The target was a DUF7659 family protein from Vibrio.

Target sequence: MKSFQSYTQDKLRTVFKDMGAFFAFSNRQFNEARQEGVEYVALDAGLVVPKGNEQETLARLEQINKEAVSAFLKDHDKESIILDSLRNYECFYTGDISDCVDEMKGFNITEQEVMEVFFLRGTQLNDI

Starting minibinder: PLDFSIRKVPSTLYEPIILELIEKIKDLEELKIFYEAARAWILNNNLASPEAQRALEAFEKRIKEMEEEEQ

Predicted structure:
Amino acid sequence: MKSFQSYTQDKLRTVFKDMGAFFAFSNRQFNEARQEGVEYVALDAGLVVPKGNEQETLARLEQINKEAVSAFLKDHDKESIILDSLRNYECFYTGDISDCVDEMKGFNITEQEVMEVFFLRGTQLNDI
Amino acid sequence: PLDFSIRKVPSTLYEPIILELIEKIKDLEELKIFYEAARAWILNNNLASPEAQRALEAFEKRIKEMEEEEQ
Repeated sequence: MKSFQSYTQDKLRTVFKDMGAFFAFSNRQFNEARQEGVEYVALDAGLVVPKGNEQETLARLEQINKEAVSAFLKDHDKESIILDSLRNYECFYTGDISDCVDEMKGFNITEQEVMEVFFLRGTQLNDI
Repeated sequence: PLDFSIRKVPSTLYEPIILELIEKIKDLEELKIFYEAARAWILNNNLASPEAQRALEAFEKRIKEMEEEEQ
């Protein structure tokens, strides 16, 4: 199964370059990276863009996400996506699906759908 | 001064965005500086979330990998 990151990587690099984005989580990092005479706006995830680019950056990120989520769900069946997440968070070992449920929300996958896969595949694992 | 009051990105993009930063950093000391800054920023701005935790874990994983490469 291809990682979700692989659907976004090139597009993210392009938008960051086009918008003049850089990362800063502190004033020191900001001052090291900024250009003199330019005003900036902070976005989520430590992203910083020149003032005036924030709306276009967010709109392009929203579009990238929409396309990537759509492509990801088209290329992989929902059960496989859920199962990969359940395994990644070791949910069958811990019995706790909360991390998987939180991750799946961004893919429009419900807690009930996660629970159904968890219990179905947990039963199959126990059938050995 | 930089305003860390933030407009949200899609939650599914949070980790992919942070991975772009992590992949740019070639120096272990610089990576640790970014990690500690990100961690402090999340805590100081009450931004703790599942996606933020995954992002911090991505930093920690990469730091560990680079430390093992230096042995």

All structures and binding effects described here, however plausible, were computed rather than measured.

The first step applied P16W+F34Y to the starting design, the initial reference. Binder P16 had rested on target F4 and Q5, and binder F34 on target F23, F25 and Q29. There was reason to expect much weaker binding. No reliable pose emerged; the bulky indole or the added hydroxyl may have fitted poorly.

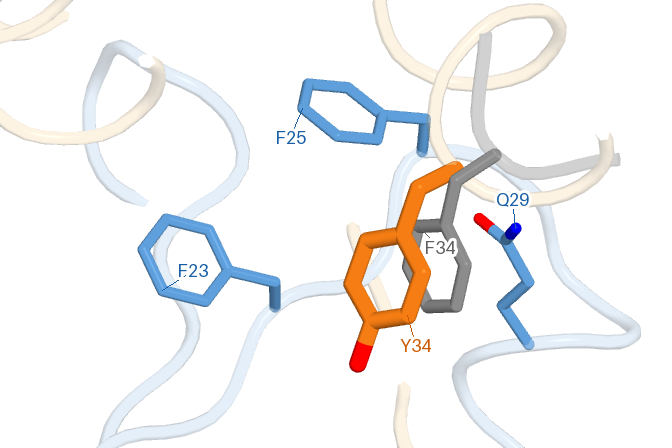
F34Y, laid onto the earlier pose, near target F23, F25 and Q29, with the old side chain gray, the new one orange and target residues blue. Dashes in these pictures mark polar contacts in a single prediction; some don't hold up in repeat predictions, and the text doesn't count them.

Next came D3N+F4Q+L21I. Binder D3 had grazed target A42, F4 had no lasting contact, and L21 had lain against target F23 and F25. The substitutions severely compromised predicted affinity. N3 formed a backbone hydrogen bond to target A42, but I21 reached only target F23, and binder R7 lost its backbone bond to target D44. Isoleucine's early branching may have suited the aromatic patch poorly.

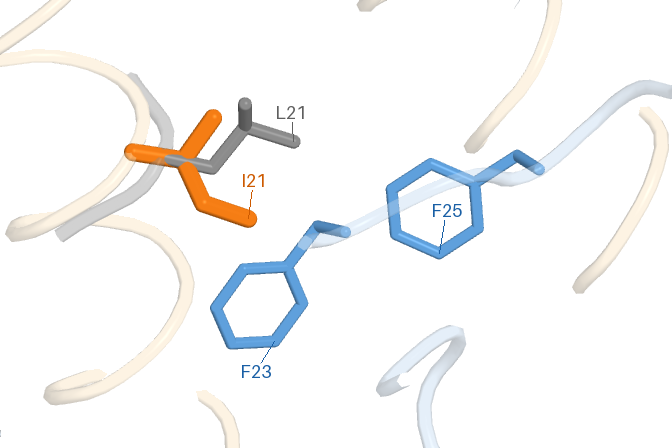
L21I beside target F23 and F25.

F4Y+E23D changed the unengaged binder F4 along with E23, which had hydrogen-bonded to target Q5 and Q9 and formed a salt bridge with R13. Against the reference, modelled binding was about a tie. Y4 settled on target A42, and the shorter D23 kept only the salt bridge, suggesting that the hydrogen bonds were dispensable or their loss was offset.

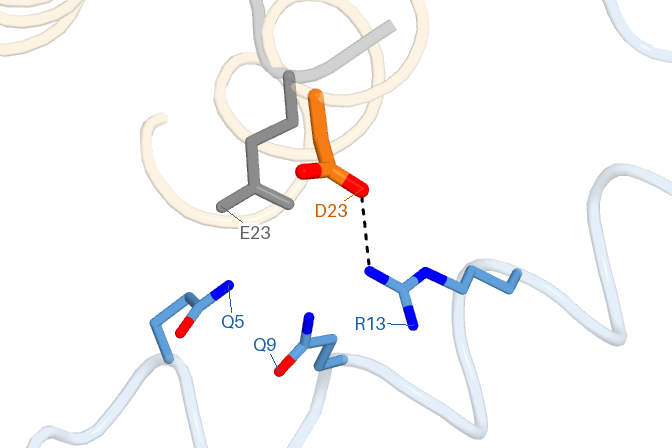
E23D with target Q5, Q9 and R13.

In V9H+A38D+W41L, binder V9 had packed on target D44 and bonded to it through the backbone, while A38 and W41 had touched target F25. The entry was a predicted regression from the reference. H9 held no steady contact, and binder R7 lost its backbone bond to target D44. D38 and L41 still met target F25, though a carboxylate was probably a poor neighbor for that ring.

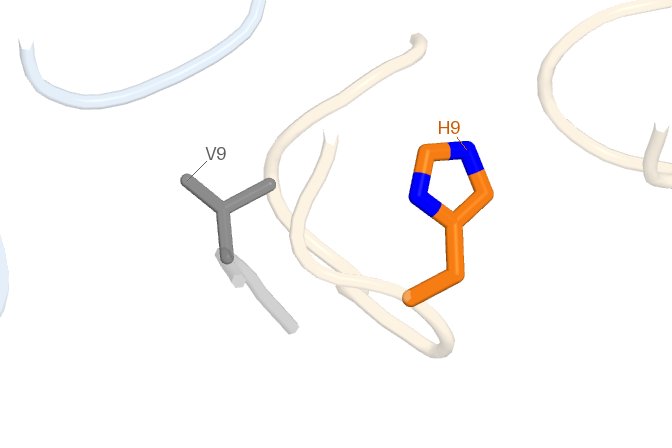
V9H, with the old binder laid onto the new pose and no target residue near enough to draw.

The next step was E20D+W41Y. Binder E20 had lain along target L12, R13 and F16, forming a salt bridge with R13, and W41 had covered target F25. Binding was expected to be far weaker. Y41 stayed on F25, and D20 kept the bridge but no longer reached L12 or F16. The missing methylene may have mattered, as may the new hydroxyl.

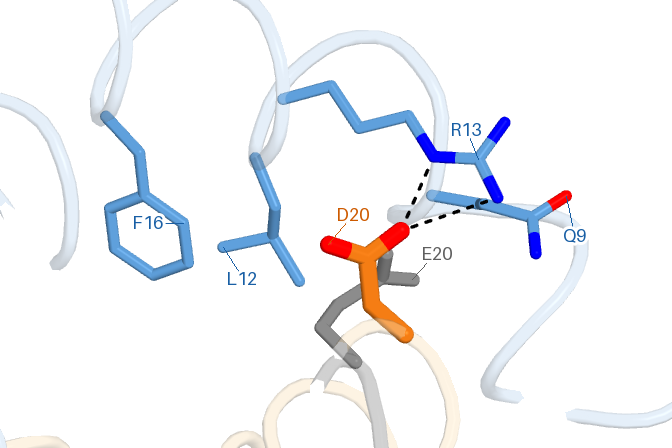
E20D among target Q9, L12, R13 and F16.

I18V+L21M altered binder I18, which had touched target A45, and L21, on target F23 and F25. The pair compromised computed affinity. V18 fell short of A45, while M21 retained both rings. Flexible methionine may have packed less snugly than leucine, but the contacts did not settle the cause.

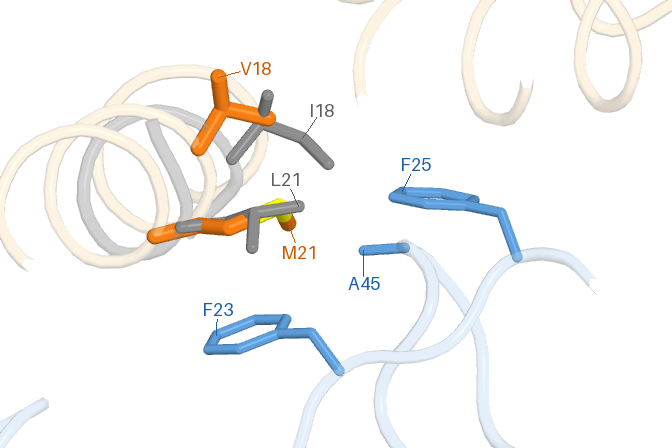
L21M and I18V near target F23, F25 and A45.

I17V+L21R+A37Y followed. Binder I17 had nestled among target L12, F16, F23, A45, L47 and L61, L21 had met target F23 and F25, and A37 had skimmed target F25 and Q29. In predicted binding, the reference held a large advantage. The variant had no dependable pose, plausibly because valine underfilled the hydrophobic pocket and arginine brought charge to its edge.

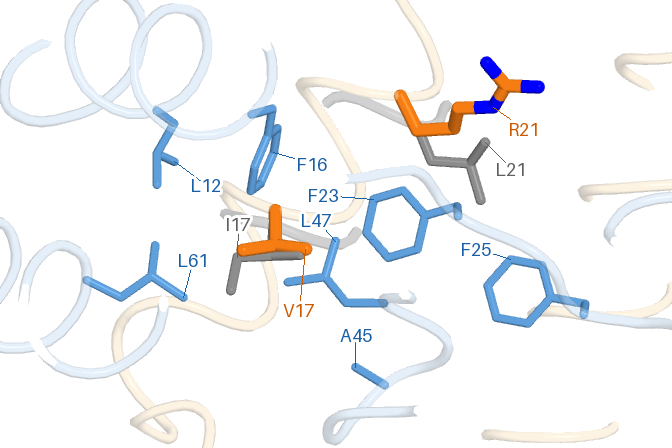
I17V and L21R with target L12, F16, F23, F25, A45, L47 and L61.

In L2G+L13S+P16V, binder L2 had contacted target F30 and A42, L13 target T8, L61 and N65, and P16 target F4 and Q5. This entry was a steep computed regression. The binder could not be placed with confidence. Serine would have given up much of L13's nonpolar surface, although three simultaneous changes left the cause open.

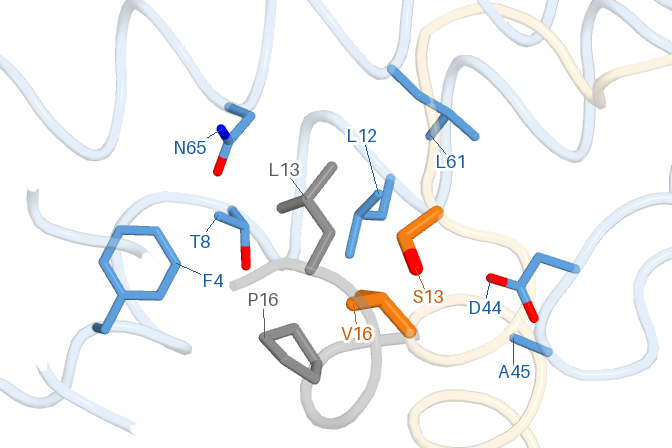
P16V and L13S, laid onto the earlier pose, near target F4, T8, L12, D44, A45, L61 and N65.

E20Q+A37M+A38I replaced binder E20, the salt-bridge partner of target R13, together with A37, barely at the interface, and A38, on target F25. There was reason to expect weaker binding. Q20 kept its packing and hydrogen-bonded to the backbone of target Q9, but lost the bridge. M37 reached target Q29 and I38 stayed on F25, while binder F34 lost target F23. Taken with E20D, this suggested that position 20 benefited from both length and charge.

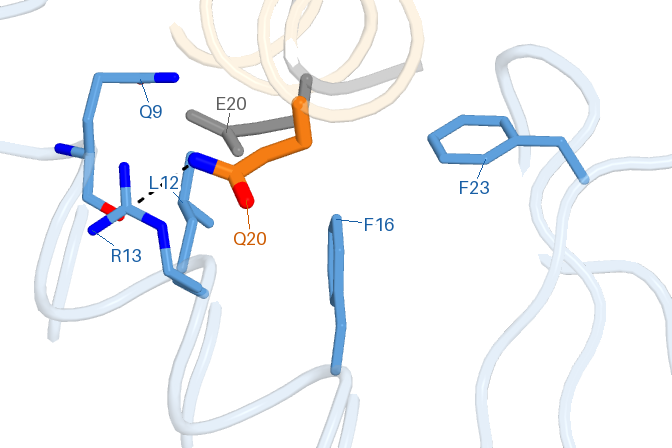
E20Q with target Q9, L12, R13, F16 and F23.

F4N+L21D changed binder F4, which lacked a steady partner, and L21, on target F23 and F25. The substitutions sharply reduced modelled affinity. No trustworthy pose remained, probably because burying a carboxylate against phenylalanines costs it its water with little in return.

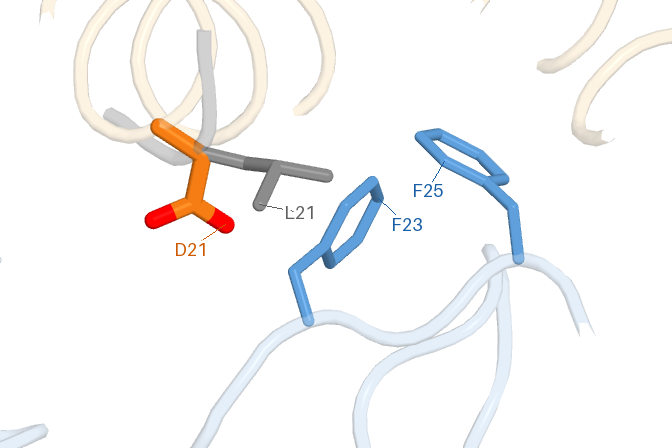
L21D beside target F23 and F25.

Next was Y14V+P16W+L19T. Binder Y14 had packed against target D44 and A45, P16 against target F4 and Q5, and L19 against target Q5. The predicted comparison went heavily to the reference. The pose was again uncertain, as with every replacement of P16, hinting that compact proline suited this spot, though it was never changed alone.

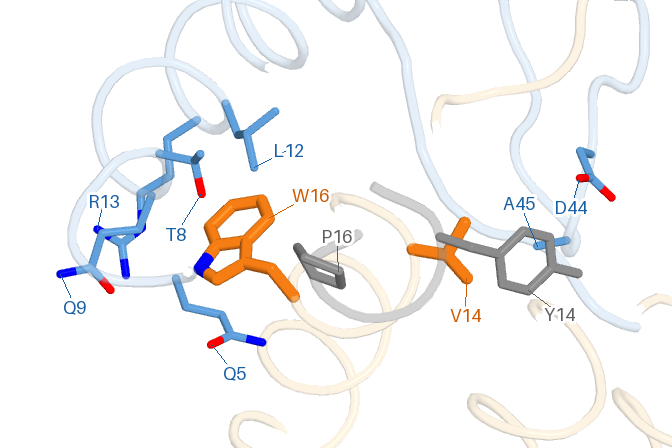
P16W and Y14V near target Q5, T8, Q9, L12, R13, D44 and A45.

In L2F+I6N+I33S, binder L2 had touched target F30 and A42, I6 had touched target D44, and I33 had brushed target Q29. The entry showed essentially no predicted change from the reference. F2 kept A42, while N6 and S33 made only glancing contacts, so these side chains appeared to contribute little.

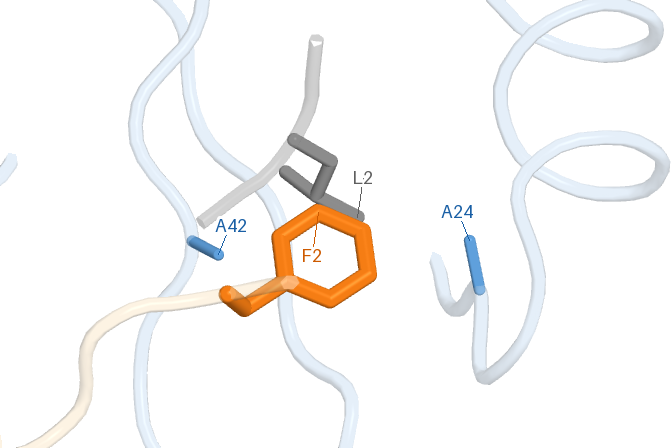
L2F near target A24 and A42, with the old binder laid onto the new pose.

L2K+I33V again changed binder L2, on target F30 and A42, and I33, at the fringe of target Q29. Binding was expected to be neither stronger nor weaker. K2 made no lasting contact and V33 remained marginal, further evidence that L2's packing was expendable.

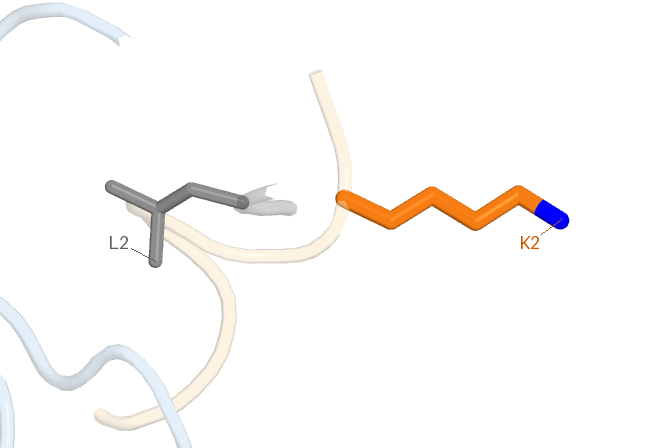
L2K, with the old binder laid onto the new pose and no target residue within drawing range.

F34M+P50N replaced binder F34, on target F23, F25 and Q29, and P50, on target D102. The pair compromised predicted affinity. M34 lost F23, while N50 met target Y89 and hydrogen-bonded to target D99, and binder R54 lost its bond to Y89. The new polar contact may not have repaid the lost aromatic packing.

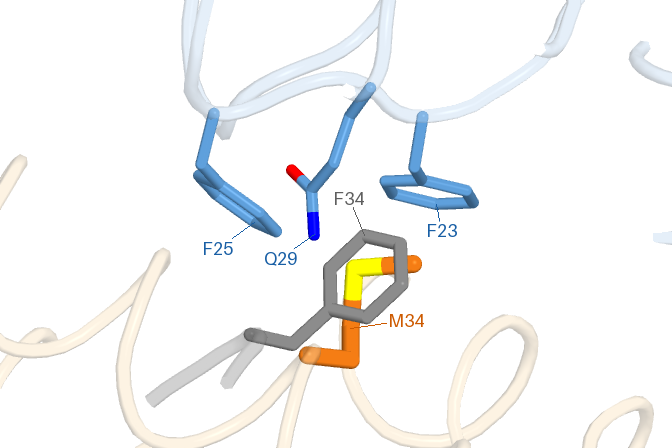
F34M with target F23, F25 and Q29.

D3R+P10T+E23R came next. Binder D3 had grazed target A42, P10 had rested on target E62 and N65, and E23 had bonded to target Q5, Q9 and R13. Variant and reference roughly tied in computed binding. R3 gained a backbone bond to A42, and T10 kept only N65. R3 and R23 sat near the like charges of target K51 and R13, respectively, perhaps tolerated because solvent screened them.

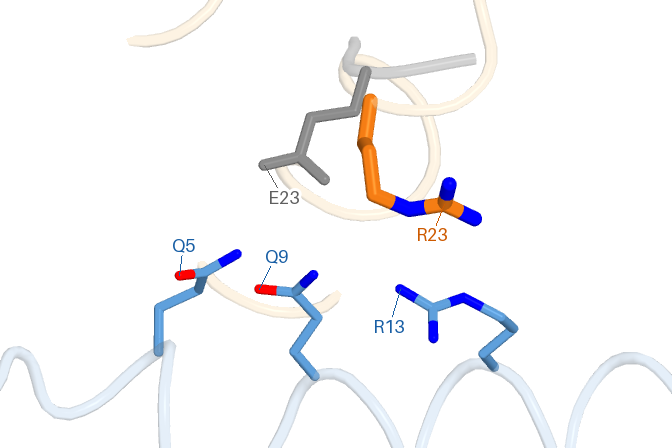
E23R near target Q5, Q9 and R13.

In S5P+W41F, binder S5 had barely met target A42, and W41 had packed on target F25. The entry was a predicted improvement and became the reference. F41 stayed on F25, and although P5 had no steady contact, binder R7 gained a backbone bond to target A42. Proline may have stiffened the loop favorably. Alternatively, a plain phenyl ring may have fitted better than tryptophan, leucine or tyrosine.

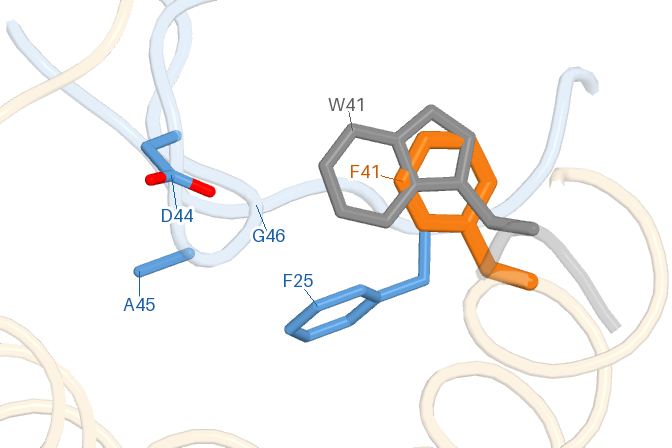
W41F with target F25, D44, A45 and G46.

P1S+T12L was built on this new reference. Binder P1 had skimmed target N27 and F30, and T12 had packed on target F4, G106 and F107 while hydrogen-bonding to N65. There was reason to expect roughly unchanged binding. S1 stayed peripheral, and L12 kept the packing without the bond, its extra nonpolar surface perhaps compensating.

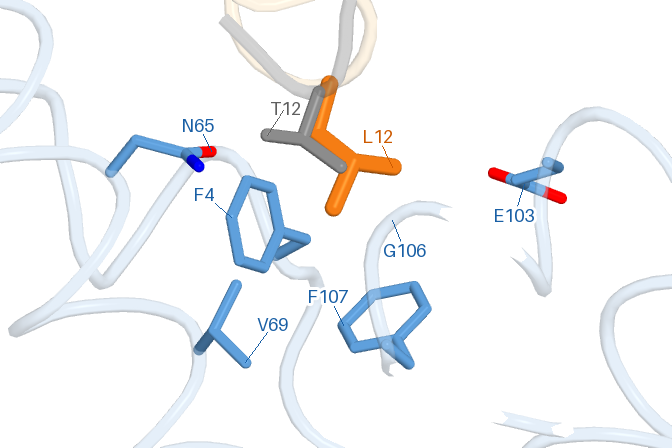
T12L among target F4, N65, V69, E103, G106 and F107.

F4L+I18V+P50V was also made on the S5P+W41F reference, where binder F4 had no steady contact, I18 touched target A45, and P50 touched target Y89 and D99. The substitutions boosted predicted affinity and were kept. L4 tucked against target F30, Y40, A42 and V48, and binder P1 and D3 gained backbone hydrogen bonds to target N27. V50 lay on target D99, D102 and E103, while V18 only brushed target F23 and A45. Leucine plausibly anchored the loop in a hydrophobic site that phenylalanine, tyrosine and glutamine had not filled, though its effect was not isolated.

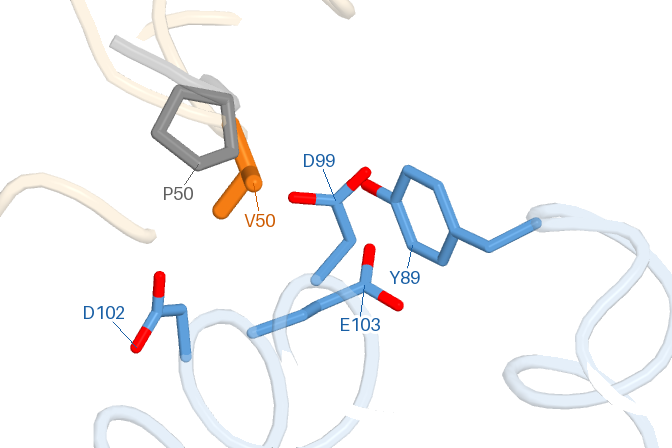
P50V with target Y89, D99, D102 and E103.

The best design overall carried F4L+S5P+I18V+W41F+P50V. It was predicted to bind far better than the start, with a confidently modelled interface.

Final sequence: PLDLPIRKVPSTLYEPIVLELIEKIKDLEELKIFYEAARAFILNNNLASVEAQRALEAFEKRIKEMEEEEQ

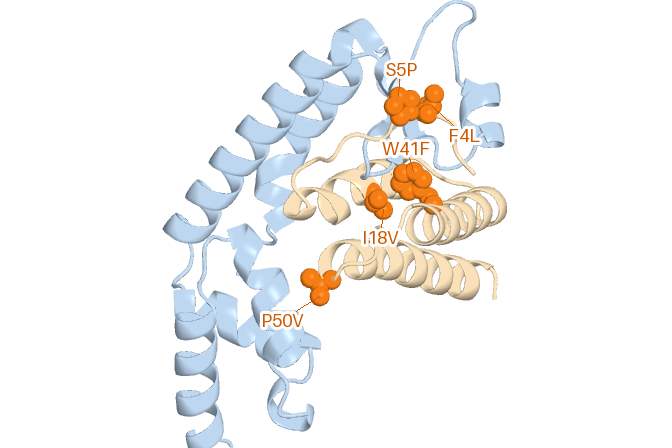
The final complex, with the target pale blue, the binder pale orange and side chains differing from the start as orange spheres.

The predictions, all from combined substitutions, favored a nonpolar core: binder L13 against target L61, I17 in the pocket lined by target L12, F16, F23, A45 and L47, and L21, F34, A38 and F41 over the target's F23/F25 patch. Beside it they favored compact proline at binder position 16 and a full-length glutamate at 20, facing target R13. In the binder's N-terminal loop they favored leucine at 4, proline at 5, and backbone bonds from R7 and V9 to the target's A42–D44 stretch. Valine at binder position 50 was compatible with the target's acidic helix, and positions 1–3, 6, 10, 12, 23 and 33 tolerated the changes tried in at least one combination. The predictions argued against charge or added hydroxyls at the aromatic patch, smaller side chains at binder positions 13, 17 and 20, and bulk at 16.